# Variants of a minibinder against 50S ribosomal protein L17

The target was 50S ribosomal protein L17.

Target sequence: MRHRKNFYKLKRKRSHRKCLLSNLAYNLIKYKIIRTTLIKAKSLRQYLEPILTKSKINTINNIRLVLKYLKNKVIINYLFNKIGPIIKKRNGGYLRIIKTNNRIGDNSKMALIMFVDKIL

Starting binder sequence: DEYDKVSPENLALMMRAGRIISRSIELMEEAAYNHHHGHHRIAEALEAEAERLAREARVLYREGSQ

Co-folded model of the target and the binder:
């Protein structure tokens, strides 16, 4: 019989959101621009900004900390070796959010989120 | 304020790039589903199309970032 009581699973809701944010972060790092809902873009910026700050300094401790959030060693190597040096001169504000047209079907507020610096 | 503003020309390019990237991501997710179910030829075709779209979007992103 399955357990019915999930009140201790408030962490499960946060864990599901972390999984979503980790996937969004992966795609943003890979493609440098993504389109998502405005709410998700704001959440992603809050999630990823501390990670980007750590990526500016390539140390084993920073890599271990970032691994807890991104979980993909290939994208982490790309982050530290390519993105980190480009954004190094910034002190926060690495990501730009631009509101776009609402989605007609459900009227969701949509946005583009991207790096402020040009990353090839 | 939670948004940055971009010139209308650059915004149009970035919006197009964003739509294309979203489609590329959808194709990659579909490819992963097909790999998981043993449909590897279909998955590889989806991956090839997703990569083509990603290359197109990268050009538009670079142009819109100037």
């Amino acid at each position: 019989m399955r357990h019915r009581k999930n009140f201790y699973k408030l962490k499960r809701k946060r864990s599901h959101r972390k999984c979503l944010l980790s996937n969004l972060a992966y795609n943003l790092i890979k493609y440098k621009i993504i389109r998502t809902t405005l709410i998700k873009a704001k959440s992603l910026r809050q999630y990823l900004e501390p990670i980007l700050t750590k990526s500016k300094i390539n140390t084993i401790n920073n890599i271990r900390l970032v691994l807890k959030y991104l979980k993909n060693k290939v994208i982490i190597n790309y982050l530290f070796n390519k993105i980190g040096p480009i954004i190094k001169k910034r002190n926060g504000g690495y990501l730009r959010i631009i509101k776009t047209n609402n989605r007609i079907g459900d009227n969701s507020k949509m946005a583009l989120i991207m790096f402020v610096d040009k990353i090839l | 304020d939670e948004y940055d503003k971009v010139s209308p020309e650059n915004l149009a390019l970035m919006m197009r790039a964003g739509r294309i990237i979203s489609r590329s991501i959808e194709l990659m997710e579909e490819a992963a589903y097909n790999h998981h179910h043993g449909h590897h030829r279909i998955a590889e075709a989806l991956e090839a199309e997703a990569e083509r779209l990603a290359r197109e979007a990268r050009v538009l992103y670079r142009e819109g970032s100037q």

All structures and outcomes here were computed by a model, and none was tested experimentally.

## Mutant 1

Changing binder isoleucine 25 to alanine and glutamine 66 to methionine lowered predicted affinity relative to the start. Ile25, in the first helix, had rested against target Asn27 and Tyr31, whereas the terminal Gln66 had only grazed target Lys118. The model could not place the mutant reliably. Losing the isoleucine's hydrophobic surface was the likelier cause, although the edits were not separated.

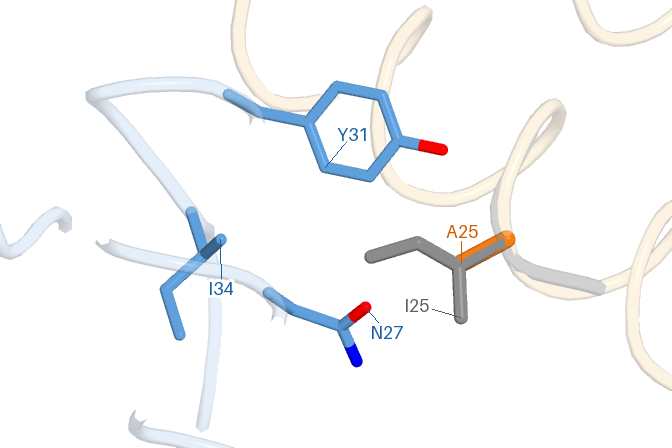
Isoleucine 25 to alanine, overlaid on the earlier pose, with the old side chain gray, the new one orange and target Asn27, Tyr31 and Ile34 blue. Dashes in these pictures mark polar contacts in a single prediction; the discussion ignores those that don't recur across predictions.

## Mutant 2

With methionine 14 changed to leucine, predicted affinity was much higher. This first-helix methionine had lain against target Met114; leucine kept that contact and added target Ile33. Binder Ile21 also reached target Ile33, and binder Tyr61 reached target Met114. Leucine is branched and less flexible than methionine, and probably fitted this hydrophobic patch on the target's strands more snugly. The mutant became the running best.

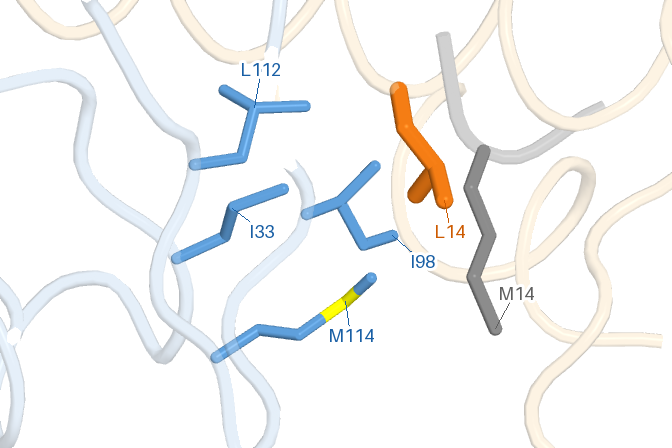
Methionine 14 to leucine, beside target Ile33, Ile98, Leu112 and Met114.

## Mutant 3

The edit of glutamate 26 to aspartate left predicted affinity about the same. Glu26, in the first helix, had no lasting contact with the target, and the shorter aspartate merely brushed target Arg12. Keeping the charge at a peripheral position apparently mattered little, even though binder Tyr61 lost contact with target Met114. The edit was not kept.

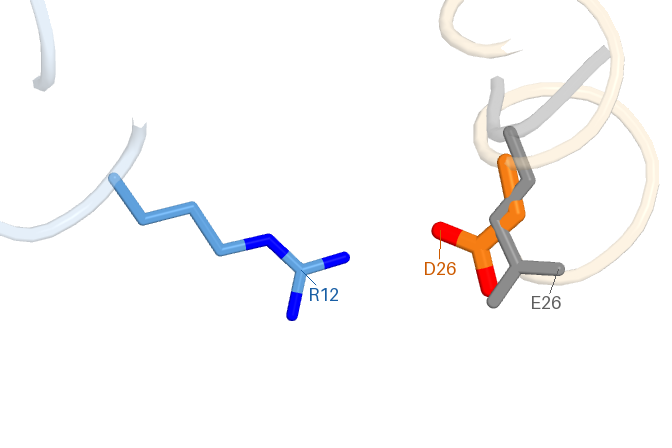
Glutamate 26 to aspartate, near target Arg12.

## Mutant 4

Changing aspartate 4 to glutamine and methionine 15 to tyrosine made binding much less likely, by the model. Asp4, in the opening loop, had formed a salt bridge with target Arg96 in the start but had no stable contact in the running best; glutamine only skimmed that arginine. In the first helix, Tyr15 met target Thr100 as methionine had. Either the lost charge or the bulky ring could have been responsible, and both edits were dropped.

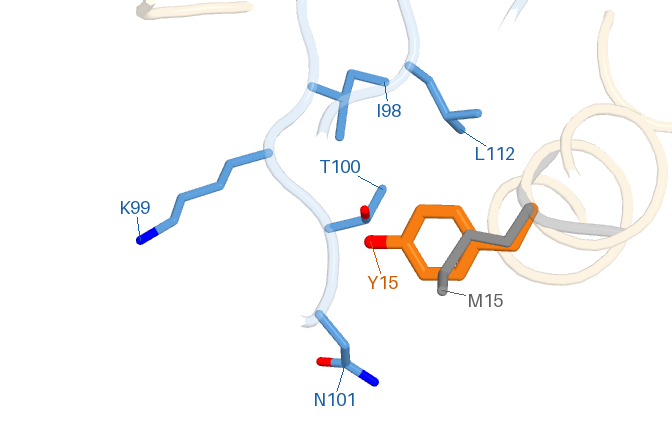
Methionine 15 to tyrosine, with target Ile98, Thr100 and Leu112.

## Mutant 5

Tyrosine 3 to isoleucine, together with isoleucine 21 to tyrosine, gave much lower predicted affinity. In the opening loop, Ile3 lay against target Arg96 and Ile98, where tyrosine had had no consistent partner. In the first helix, Tyr21 still touched target Tyr31 and Ile33, but the binder shifted. The larger ring may have displaced the helix, though the loop edit could also have contributed. The running best stood.

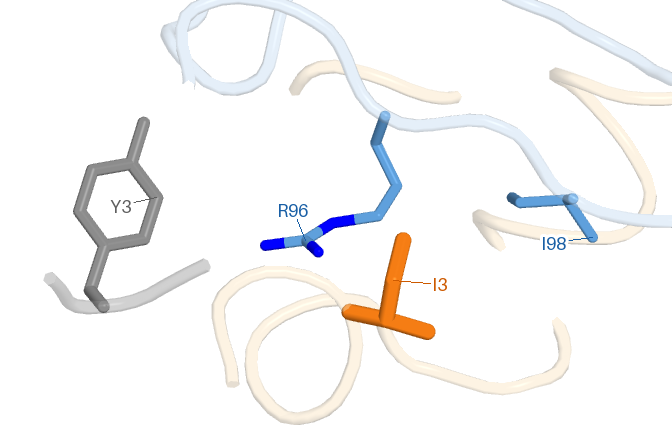
Tyrosine 3 to isoleucine near target Arg96 and Ile98, with the old binder overlaid on the new pose.

## Mutant 6

After the edits glycine 18 to histidine and alanine 32 to glutamate, both in the first helix, predicted affinity was lower. Gly18 had scarcely reached target Arg35 and Leu112. Histidine pressed against these and target Ile33 and Ile34, hydrogen bonding to the Ile33 backbone. Binder position 32 stayed out of the interface.

The binder moved, gaining contacts through its opening loop while its Ile21, Ile25 and Ala54 parted from target Ile33, Asn27 and Tyr31, respectively. Making room for histidine may have cost more than the new contacts repaid. Neither edit was retained.

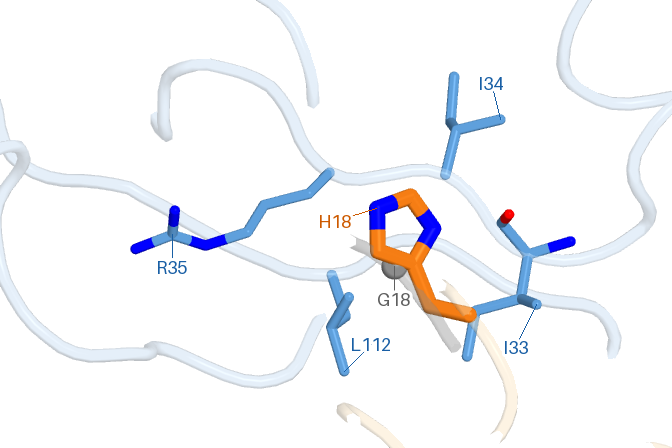
Glycine 18 to histidine, among target Ile33, Ile34, Arg35 and Leu112.

## Mutant 7

Changing methionine 15 to isoleucine made little difference to predicted affinity. Isoleucine kept the contact with target Thr100 and added target Leu112. As the binder shifted, its Leu11 met target Ile98, but its Ala54 left target Tyr31 and its Arg19 approached the similarly charged target Arg35. Gains and losses seemed to cancel, and methionine stayed.

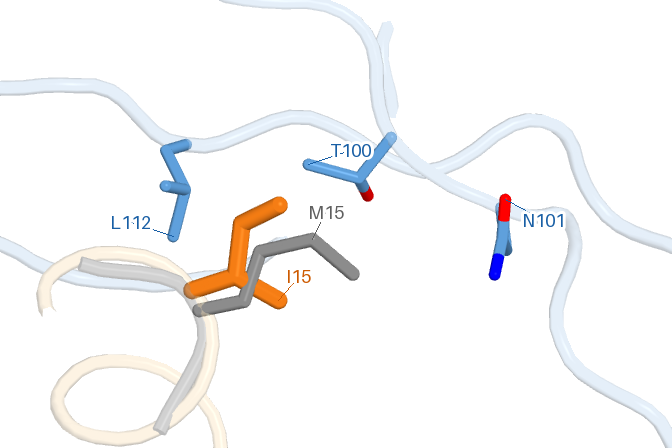
Methionine 15 to isoleucine, with target Thr100, Asn101 and Leu112.

## Mutant 8

The mutant combining leucine 14 to phenylalanine with alanine 54 to tyrosine was much less likely to bind, by the model. Phe14 touched target Ile33 and Met114, as leucine had. Tyr54, in the second helix, kept alanine's contact with target Tyr31 and added a hydrogen bond to the backbone of target Lys30. Further along, the binder gained hydrogen bonds, but its Tyr61 and Arg62 separated from target Met114 and Leu120. One or both rings were probably too large, and neither was kept.

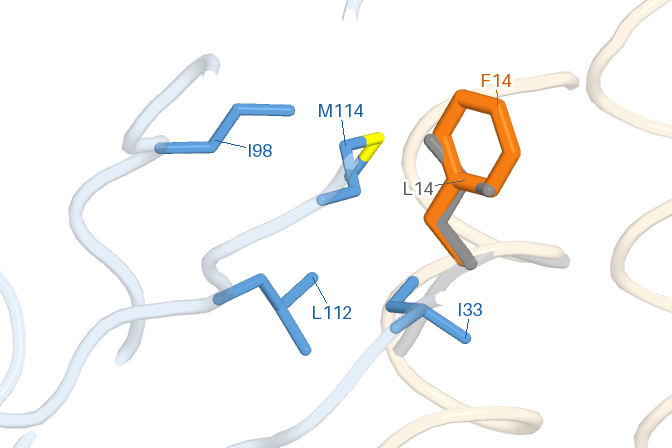
Leucine 14 to phenylalanine, beside target Ile33, Ile98, Leu112 and Met114.

## Mutant 9

Changing isoleucine 25 to threonine and tyrosine 61 to aspartate lowered predicted affinity sharply. Tyr61, in the second helix, had lain across target Lys32, Ile33 and Met114 and hydrogen bonded to the backbone of target Asp117. Ile25 had covered target Asn27 and Tyr31. No dependable arrangement emerged for the mutant, plausibly because both edits replaced broad packing surfaces with smaller, more polar groups. The running best was unchanged.

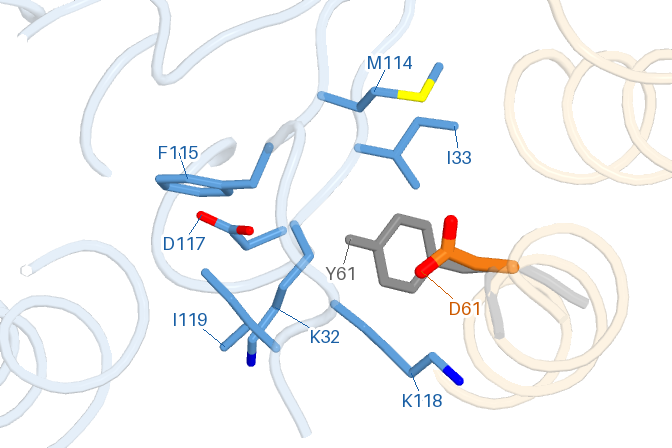
Tyrosine 61 to aspartate, with target Lys32, Ile33, Met114 and Asp117.

## Mutant 10

With isoleucine 21 changed to tyrosine and glutamate 30 to tyrosine, predicted affinity was much lower. Tyr21 preserved the contacts with target Tyr31 and Ile33, while first-helix position 30 engaged the target neither before nor after. The binder shifted, as in mutant 5, which pointed to the shared Tyr21 as a poor fit without proving it. Both edits were set aside.

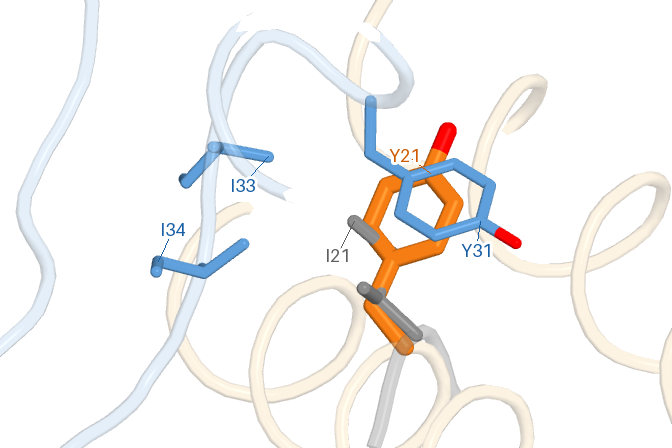
Isoleucine 21 to tyrosine, next to target Tyr31, Ile33 and Ile34.

## Mutant 11

The single edit of alanine 54 to leucine made the design far less likely to bind, by the model. Both side chains touched target Tyr31, so the contacts alone did not explain the loss. The second helix may pass so close to that ring that only a small side chain fits, a reading consistent with mutant 8. Alanine was retained.

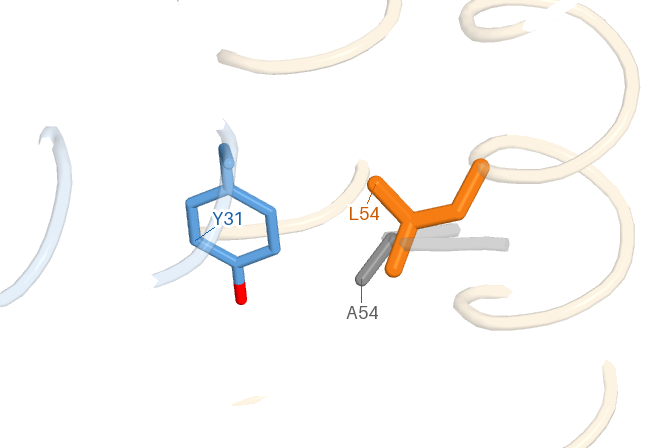
Alanine 54 to leucine, beside target Tyr31.

## Mutant 12

Shortening isoleucine 25 to valine lowered predicted affinity. Valine still reached target Asn27 but no longer target Tyr31, and new contacts from binder Arg19 and Ser22 to target Arg35 did not compensate. Isoleucine's extra carbon apparently supplied the reach to the aromatic ring, which would also fit the results with the shorter alanine and threonine. Isoleucine stayed.

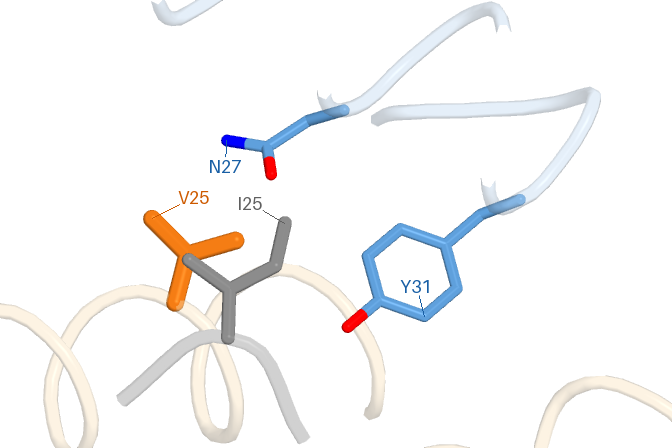
Isoleucine 25 to valine, with target Asn27 and Tyr31.

## Mutant 13

When isoleucine 21 was changed to lysine and histidine 36 to glutamate, predicted affinity was far lower. Ile21 had sat against target Tyr31 and Ile33, whereas His36, late in the first helix, had made no persistent contact. The mutant's position on the target was uncertain. Putting a charge into a hydrophobic contact was the more plausible cause, and neither edit went forward.

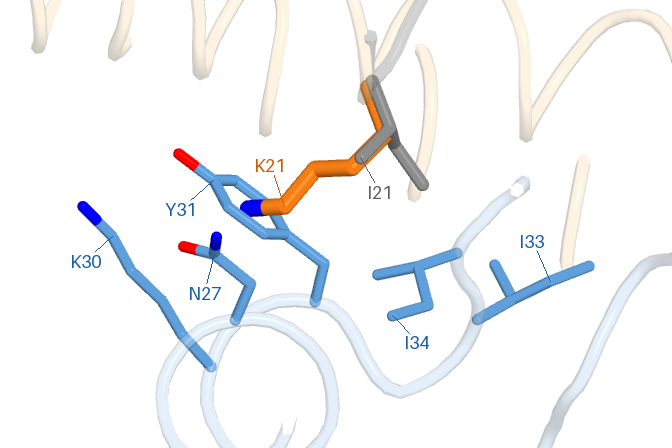
Isoleucine 21 to lysine, overlaid on the earlier pose near target Tyr31, Ile33 and Ile34.

## Mutant 14

Isoleucine 21 to tryptophan, paired with tyrosine 61 to valine, left binding much less likely, by the model. Both original residues had touched target Ile33, and the mutant could not be placed with confidence. Tryptophan may have crowded target Tyr31, while valine lacked tyrosine's reach and hydroxyl group. Their separate effects were unknown, and the running best held.

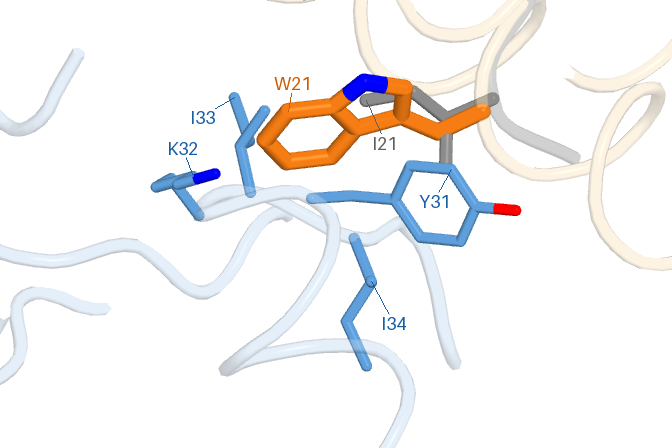
Isoleucine 21 to tryptophan, overlaid on the earlier pose with target Tyr31, Lys32, Ile33 and Ile34.

## Mutant 15

Changing isoleucine 21 to phenylalanine and alanine 54 to leucine gave much lower predicted affinity. Both edits enlarged side chains that had touched target Tyr31, and the model found no convincing complex. Leu54 alone had caused a large drop in mutant 11, so phenylalanine's share could not be judged. Both were discarded.

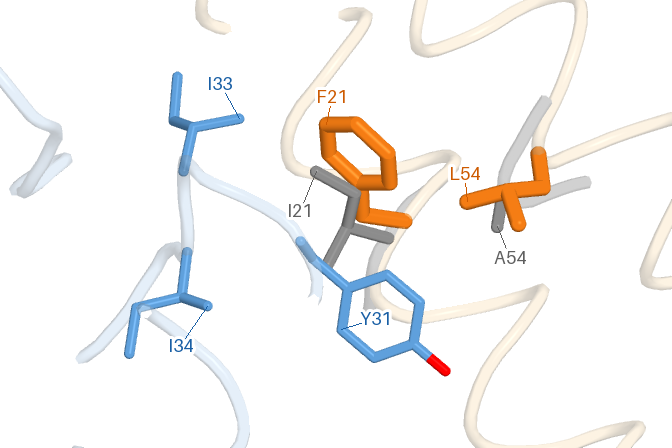
Isoleucine 21 to phenylalanine and alanine 54 to leucine, with target Tyr31, Ile33 and Ile34.

## Mutant 16

With aspartate 4 changed to tyrosine and tyrosine 33 to histidine, predicted affinity was essentially unchanged. Tyr4 leaned on target Arg96, a contact that the running best lacked, while binder position 33, in the first helix, remained outside the interface. Extra packing from this loop seemed to add little, and the edits were not adopted.

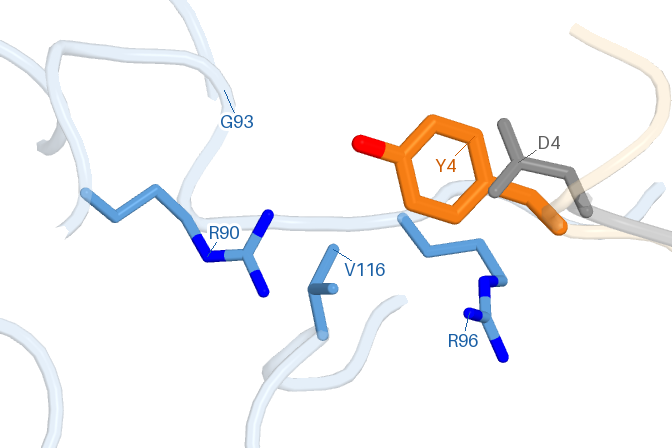
Aspartate 4 to tyrosine, near target Arg90, Gly93, Arg96 and Val116.

## Mutant 17

Changing serine 24 to valine and arginine 62 to isoleucine gave much higher predicted affinity. In the first helix, serine had only grazed target Tyr31, whereas valine settled against it. In the second, isoleucine took over arginine's contact with target Leu120, and binder Arg58 gained both packing and a hydrogen bond to that leucine's backbone. Binder Ile21 exchanged target Ile33 for Ile34.

Each edit put a branched hydrophobic side chain opposite a largely nonpolar partner, so either or both could have produced the gain. Both were carried forward.

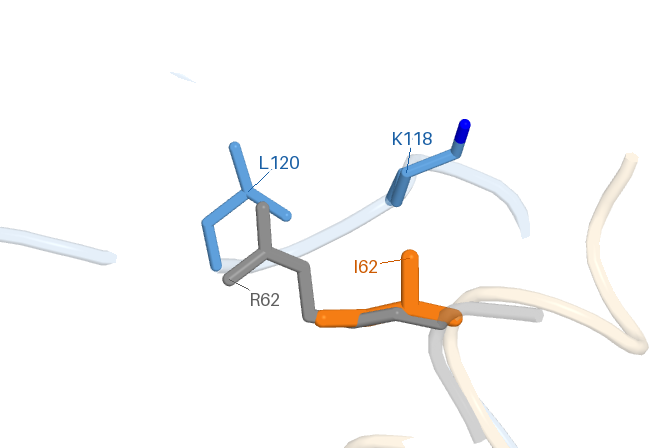
Arginine 62 to isoleucine, beside target Lys118 and Leu120.

## What the predictions favored

Mutant 17 was the best overall, with much higher predicted affinity than the start and a confidently modelled interface. It carried methionine 14 to leucine, serine 24 to valine and arginine 62 to isoleucine.

Final binder sequence: DEYDKVSPENLALLMRAGRIISRVIELMEEAAYNHHHGHHRIAEALEAEAERLAREARVLYIEGSQ

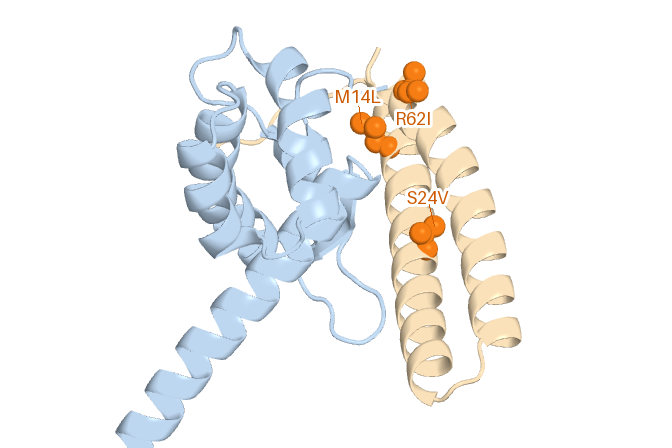
The final complex, with the target pale blue, the binder pale orange and side chains that differ from the start shown as orange spheres.

The predictions favored closely fitted hydrophobic side chains. Around target Tyr31, these were isoleucines at binder positions 21 and 25, valine at 24 and a small alanine at 54. Against target Ile33 and Met114, they were leucine at binder position 14 and tyrosine at 61, which also hydrogen bonded to the target backbone. Binder Arg58 and Ile62 held target Leu120. Binder positions 4, 15 and 26 tolerated some substitutions without benefit.

By the model, the changes to avoid were shortening binder Ile25 and enlarging Ala54. Paired edits also argued against aromatic or charged residues at 21, rings at 14 or 18, and small replacements for Tyr61. Added contacts were no guarantee of higher predicted affinity when the existing fit was disturbed.